# Shaping a nanobody against a BolA-family protein

A histidine marks this site, sitting on a helix beside an exposed β-strand edge, where one binder loop can reach both. The target is a BolA-family transcriptional regulator from Cohaesibacter gelatinilyticus, and the binder is a nanobody. Every structure and every verdict on binding here comes from computation, not from experiment.

Target sequence: MTVKHTIEKKLNHQLQPDFLEVIDESEKHHGHGGWREGGQTHFAVKIQAKAFTDLSRVQAHRLVHEIIAEELAGPVHALRLEIIKP

Starting nanobody: QVQLQESGGGLVQTGGSLRLSCKASGRIFNIYMMAWSRQAPGKQREFVASIDSDGGRTYYSGSVKGRFTVSRDNAKETVYLQMNDLKPEDSAVYYCAALVITYYGTSSELTPYWGRGTQVTVSS

Backbone model:
Amino acid sequence: MTVKHTIEKKLNHQLQPDFLEVIDESEKHHGHGGWREGGQTHFAVKIQAKAFTDLSRVQAHRLVHEIIAEELAGPVHALRLEIIKP
Amino acid sequence: QVQLQESGGGLVQTGGSLRLSCKASGRIFNIYMMAWSRQAPGKQREFVASIDSDGGRTYYSGSVKGRFTVSRDNAKETVYLQMNDLKPEDSAVYYCAALVITYYGTSSELTPYWGRGTQVTVSS
């Protein structure tokens, strides 16, 4: 199971988002592969979920980070995260 | 911008204990989380444990839960990993990470800074 798929699965399961986009920016449009040793190290996540409605910006980011903490402290070298409130 | 210095690694017998330390310096104000990961020869780096910036929440991989404890001394800017009941499969280079976050409106960027690592070798 890829790191991308693991992130998608965890976020879908825990937050049931209205919109979720997880992009592996280590691998892109095949111009020049940004593939590095290990691959799947740079991700952009955009997520919209009802769970964010009553949370502050910091609280919403923390909720997402907690769900994928293992990936963030393991294979992930950078995460760009965009939180969209409904 | 963040500098990390691990210490406390070494050689220990199966069933033994070891305590790792990691001191953070530099631009430490934006550290969101401190973590430990490890890498054995020929294997991918794997998550071991993490602790958030206020020390209230800890997370452990399944392979170490119940045997390892992560803790933090904010006054010393130091995070610790207490490793008990060590097994040969725990042998690895242990890396400390500081996860730094920057906010941009509704977005953020999280960047880990890694130390140089400290070797732990558990003999049979």

Numbering is sequential along each chain, with no antibody scheme. The histidine is the target's H61. In the starting model, the binder's CDR3 runs past it and pairs with the target strand from L79 to I83, while CDR1 and CDR2 face the helix around target R62 and E66. Each variant is built on and compared with the baseline, the best design so far.

## CDR3 along the strand and helix

The first change is T106I, where the CDR3 threonine pairs its backbone with target I83. Predicted affinity decreases, and the complex cannot be placed reliably. A backbone bond does not directly need the hydroxyl, so the threonine may instead help shape the loop.

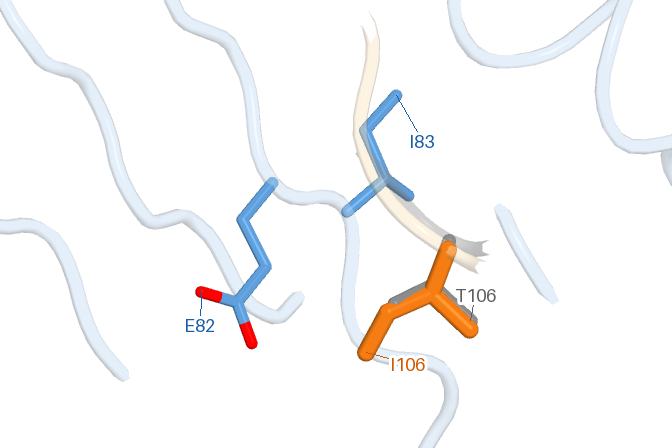
Binder change T106I near target E82 and I83, with the old side chain gray, the new one orange and target residues blue. Throughout, dashed lines are the polar contacts of just the one model drawn; the text follows the consensus of the predictions, so the two can differ.

L99M replaces a CDR3 leucine that rests against target L72. The modelled interaction is about as strong as before, and the baseline stays. Methionine meets target A73 instead, and binder G105 loses its backbone hydrogen bond to target R57. One nonpolar contact seems to substitute for another.

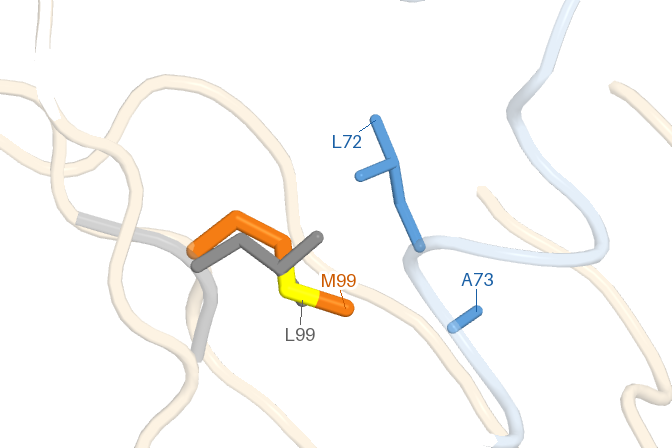
L99M beside target L72 and A73.

Y103L and S108W alter CDR3 around target H61. The tyrosine covers target R57, V58 and H61, while the serine hydrogen-bonds to H61 and pairs with the backbone of target L81. The modelled interface deteriorates sharply, leaving no dependable pose. Tryptophan may crowd the histidine, or leucine may cover too little helix.

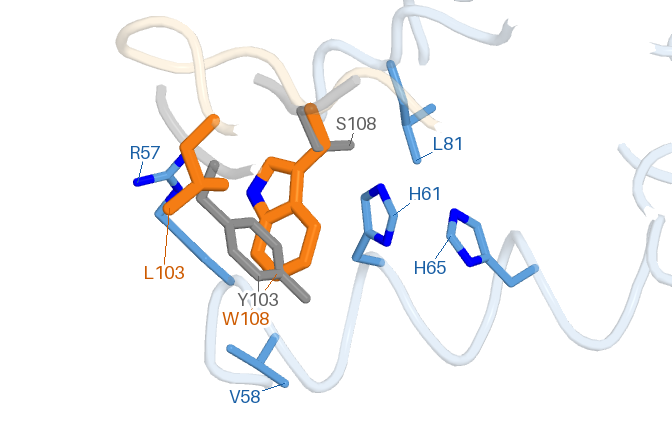
S108W and Y103L with target R57, V58, H61, H65 and L81.

The next variant combines Y32R in CDR1 with I101S, S108G and E109L. Binder Y32 lies against target R62 and H65, I101 against H65, S108 against H61, and E109 against R80. Predicted affinity decreases greatly, and the binding mode becomes uncertain. So much contact surface changes that no single cause stands out.

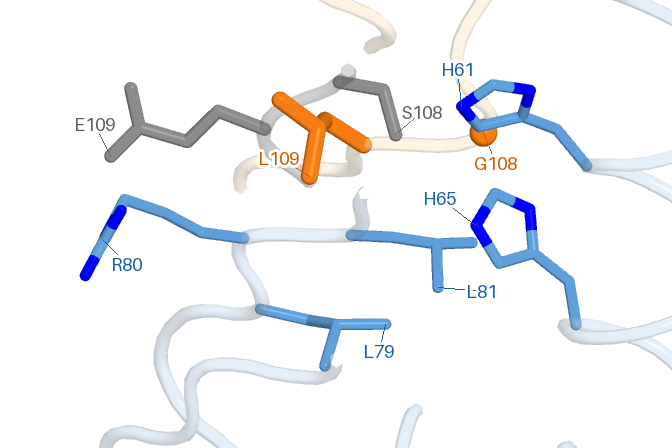
S108G and E109L, superposed on the baseline pose, with target H61, H65, L79, R80 and L81.

Y103E and S107Q replace the tyrosine over the helix and a serine touching target E82. The modelled interaction gets weaker, with no trustworthy placement. Glutamate might be expected to suit target R57, but any such attraction apparently fails to offset the pair's costs.

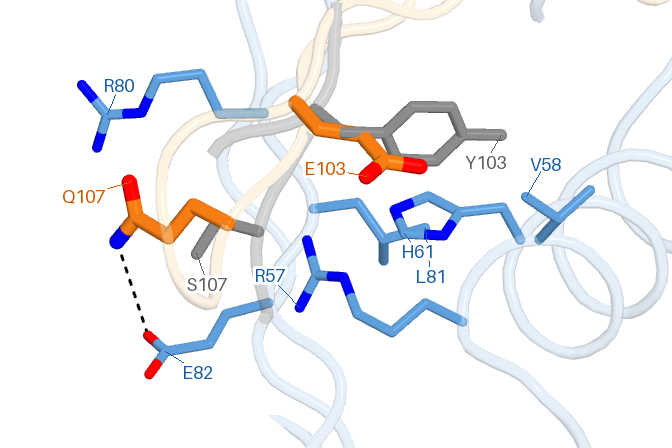
S107Q and Y103E with target R57, V58, H61, R80, L81 and E82.

R57W, I101Q, T106W and T111Y come together. The binder's own R57, in CDR2, forms a salt bridge with target E66. Binder I101 contacts target H65, T106 pairs with I83, and T111 grazes H77. Predicted affinity decreases steeply and no pose is convincing. Losing the charge pair while adding bulky rings could explain this.

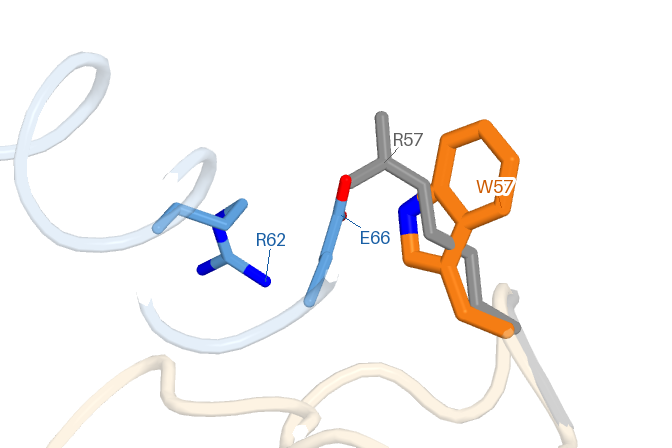
Binder R57W, superposed on the baseline pose, with target R62 and E66.

## The base of CDR3 and its helix-facing stretch

L110S and T111I change neighbouring residues. The leucine touches target L72 and pairs with the backbone of L79, while the threonine only brushes target H77. The modelled interface improves, and both changes enter the baseline. Serine keeps the strand pairing without the L72 contact, and isoleucine lightly touches target H77 and A78. Binder M33 gains contact with target A69, while binder D52 loses its salt bridge to target R62. A smaller residue at 110 may let the loop settle, though the changes are not tested separately.

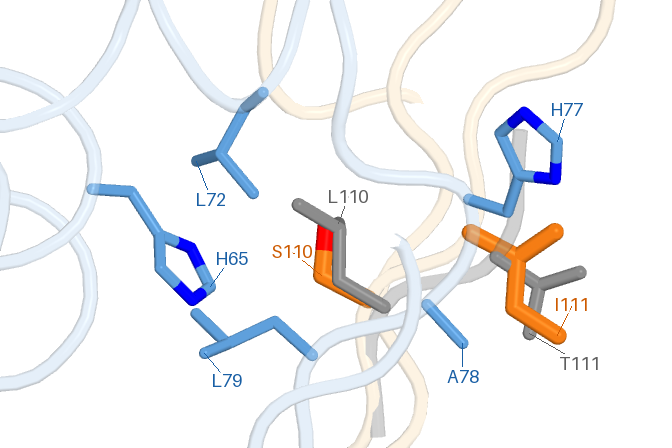
L110S and T111I with target H65, L72, H77, A78 and L79.

Y103Q and G105D replace the helix-covering tyrosine and a glycine now in marginal contact with target R57. Predicted affinity decreases. Glutamine only skims target R57 and H61, aspartate makes no salt bridge with R57, and binder M33 leaves target A69. The lost ring surface is a likely contributor.

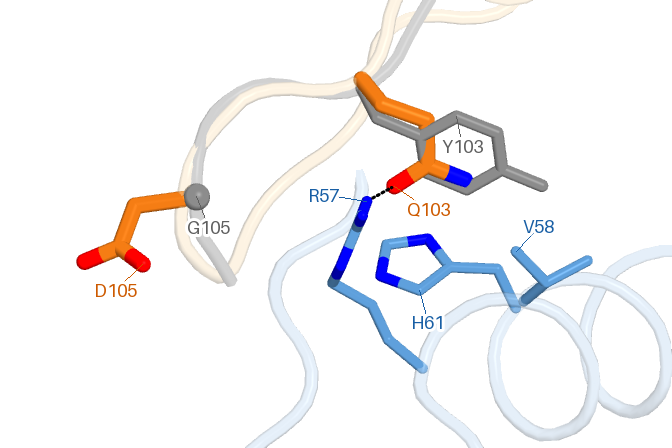
Y103Q and G105D with target R57, V58 and H61.

Y103R alters the same tyrosine, together with Y104G at a residue with no lasting target contact. The modelled interaction gets much weaker, and the pose is unresolved. Arginine may be repelled by target R57, and glycine may loosen the loop.

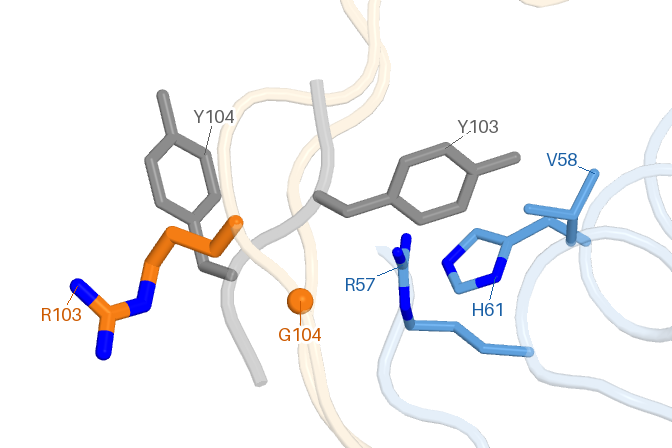
Y103R and Y104G with target R57, V58 and H61.

P112T replaces a CDR3 proline leaning on target H77. Predicted affinity increases, so threonine is carried forward. It hydrogen-bonds to the backbone of target L72, and its own backbone bonds with H77, including a backbone-to-backbone link. Proline lacks both an amide hydrogen and a hydroxyl, so threonine probably helps by supplying donors that extend the strand pairing.

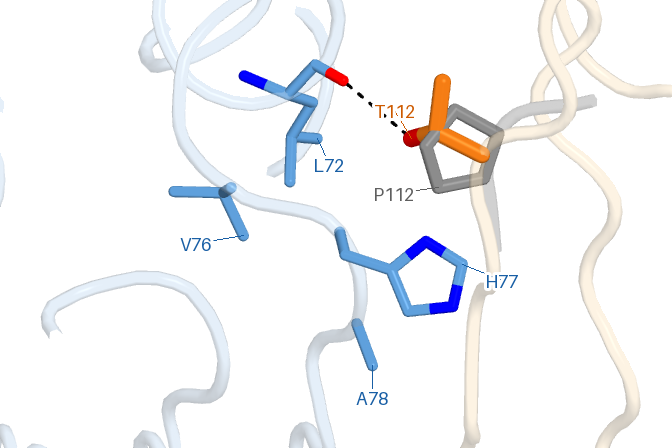
P112T with target L72, V76, H77 and A78.

## Across the helical face

A35K, R57H, Y103K and T112S span the CDRs. Binder A35 grazes target A73, binder R57 bridges to E66, Y103 covers the helix, and T112 bonds to target L72 and H77. The modelled interface deteriorates badly, and the nanobody adopts a different pose. Binder H57 has no steady contact, K35 just reaches target H65, S112 loses the hydrogen bonds, and K103 sits against the like-charged target R57. With the whole binder shifted, these cannot be read as separate effects.

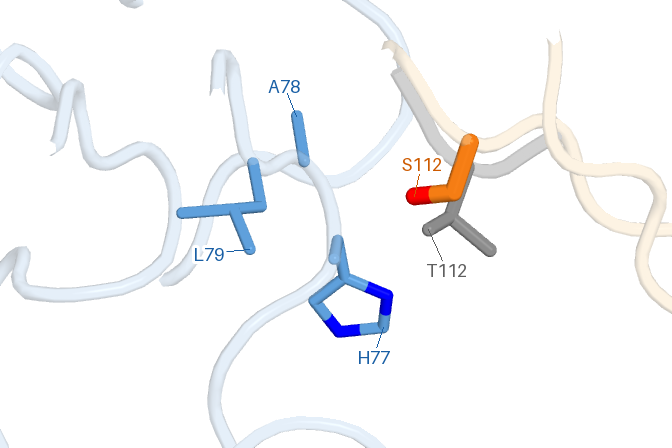
T112S, with the two binder models superposed, near target H77, A78 and L79.

D52L in CDR2 accompanies L99N, T106N and S110N. Binder D52 sits near the like-charged target E66, L99 touches target L72, and T106 and S110 pair with the strand. Predicted affinity decreases substantially. The backbone pairing survives, and binder L52, N110 and I111 gain contact with target E66, L79 and A78 respectively. However, N99 hardly reaches target L72, so a polar residue at this nonpolar patch may be part of the cost.

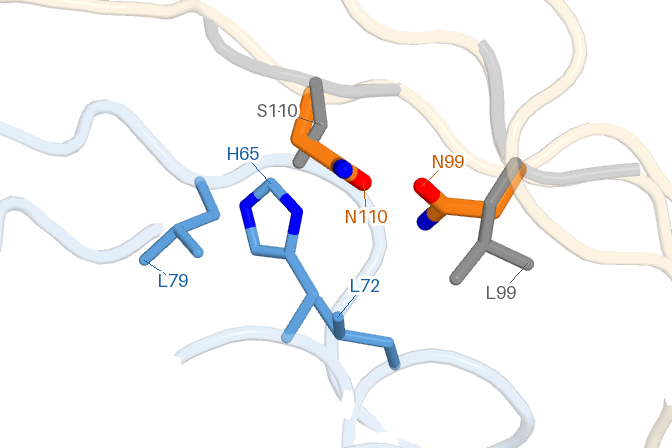
S110N and L99N with target H65, L72 and L79.

Y103N changes only the tyrosine spanning target R57, V58 and H61. The modelled interaction gets far weaker. Asparagine holds no steady contact, and new contacts from binder M33, Y59 and I101, to target E66, E70 and H61 respectively, do not compensate. The short amide seems unable to replace a broad ring.

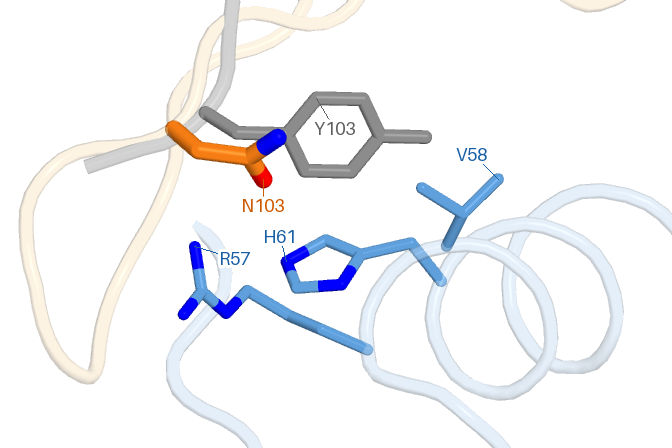
Y103N with target R57, V58 and H61.

Y32R, Y59T, S110K and T112W each replace a hydrogen-bonding residue. Binder Y32 bonds to the backbone of target R62 and touches H65, Y59 in CDR2 bonds to target E66, and S110 and T112 pair with target L79 and H77. Predicted affinity decreases heavily, without a credible pose. Charge repulsion near target R62 and crowding along the strand are both plausible.

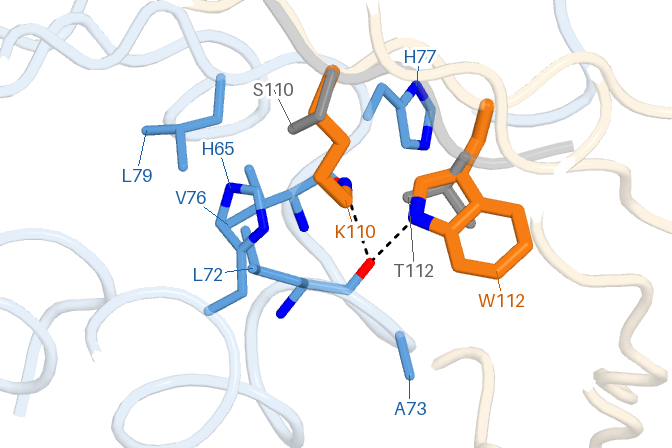
S110K and T112W with target H65, L72, A73, V76, H77 and L79.

Y103Q now appears alone, again replacing the ring over target R57, V58 and H61. The modelled interface deteriorates markedly. Glutamine makes only glancing contact with those residues, although binder I101 gains target H61. A longer amide apparently covers this patch little better than asparagine does.

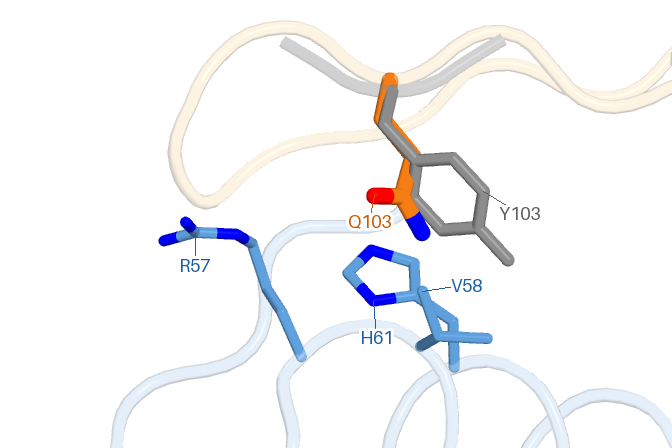
Y103Q with target R57, V58 and H61.

I101Y and S110F put rings where the isoleucine touches target H65 and the serine pairs with target L79. The modelled interaction gets much weaker, and no reliable arrangement emerges. The space between helix and strand may be too tight for one or both rings.

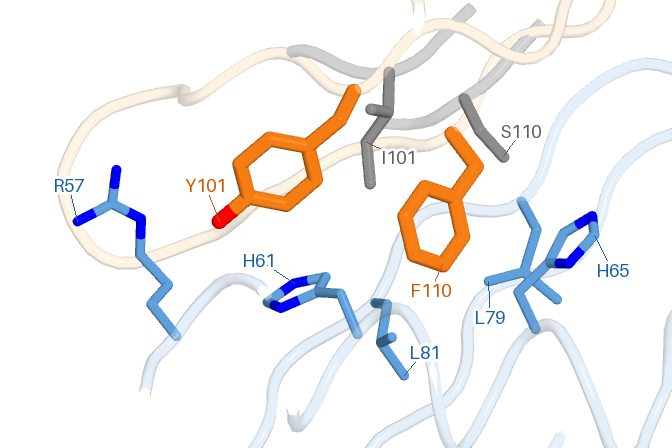
S110F and I101Y with target R57, H61, H65, L79 and L81.

## CDR1 and CDR2 at the charged patch

I31V and Y32F alter CDR1. The isoleucine has no steady target contact, while the tyrosine lies against target R62 and H65 and bonds to the R62 backbone. Predicted affinity increases, and both changes join the baseline. Phenylalanine keeps the ring contacts and bonds to R62 through its own backbone. V31 stays clear of the target, and binder M33 shifts from target A69 to E66. The hydroxyl looks dispensable, but these contacts do not clearly explain the gain.

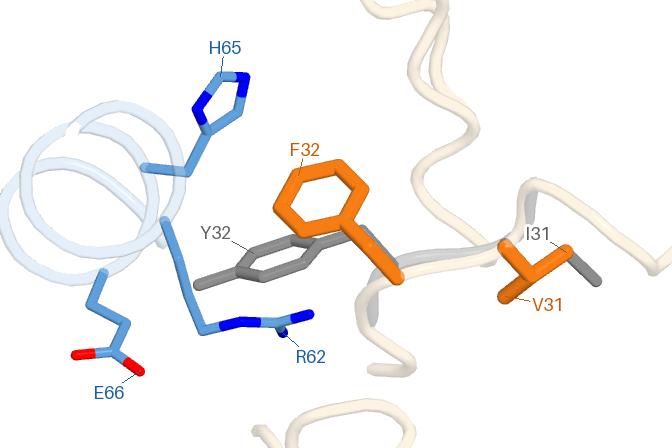
Y32F and I31V with target R62, H65 and E66.

D52R, S53V and G55N in CDR2 come with S107T in CDR3. Binder D52 touches target R62 but lies near the like-charged E66. Binder S53 grazes R62, G55 has no steady contact, and S107 skims target H61, L81 and E82. The modelled interface improves, and all four changes are kept. R52 forms a salt bridge with target E66, T107 settles against E82, and V53 and N55 make no lasting contact. Binder M33 returns to target A69, I101 regains H65, and Y103 trades its contact with target R57 for a hydrogen bond to R62. Turning repulsion into attraction is the likeliest reason, though D52R is not isolated.

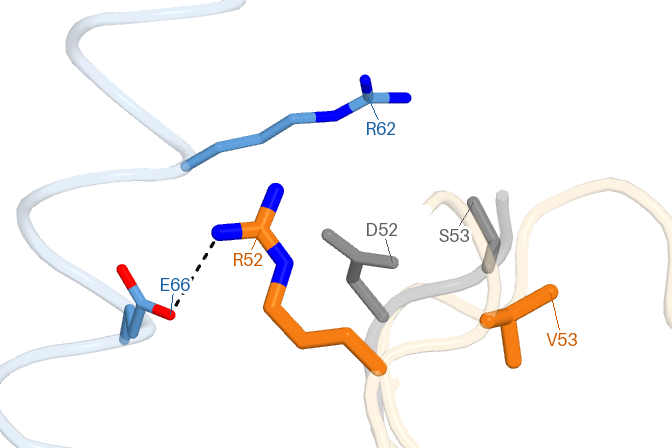
D52R and S53V with target R62 and E66.

## The complete interface

The best design carries I31V, Y32F, D52R, S53V, G55N, S107T, L110S, T111I and P112T. Its pose is modelled with confidence, and its predicted affinity is far higher than the starting nanobody's.

Final nanobody: QVQLQESGGGLVQTGGSLRLSCKASGRIFNVFMMAWSRQAPGKQREFVASIRVDNGRTYYSGSVKGRFTVSRDNAKETVYLQMNDLKPEDSAVYYCAALVITYYGTTSESITYWGRGTQVTVSS

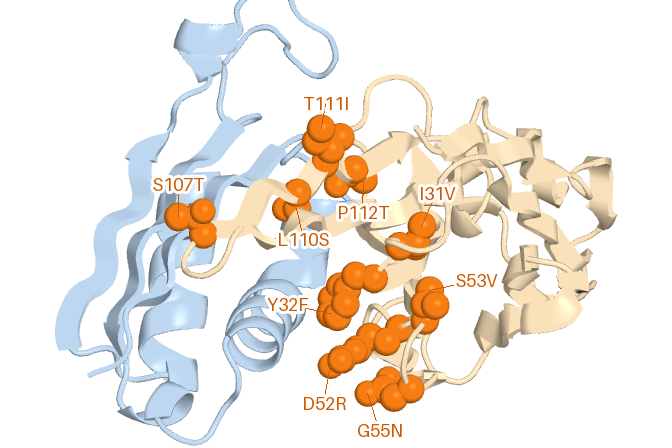
The final complex, with the target pale blue, the binder pale orange and side chains that differ from the start as orange spheres.

The predictions favor a CDR3 that pairs its backbone along the target's edge, with binder T106, S108, S110 and T112 meeting target I83, L81, L79 and H77. Small hydroxyl side chains suit this stretch: in the final model, S108 bonds to target H61, S110 to H65, and T112 to the L72 backbone. Threonine over proline at 112 is the one gain traced to a single change.

On the helical face, the models favor tyrosine at binder 103 over target V58 and H61, a ring at 32 against target R62 and H65, and modest nonpolar residues at 99 and 101 for target L72 and H65. Framework S37, F47 and W114 surround target A73, though none is varied. The favored charges are complementary, with binder R52 and R57 on target E66, supported by Y59, and binder D54 on target R62.

The clearest thing to avoid is replacing Y103, since every variant that does so lowers predicted affinity. Isoleucine at 106 is also disfavored. Bulky side chains at 108, 110 or 112 and arginine at 32 look risky too, although that evidence comes only from combined changes.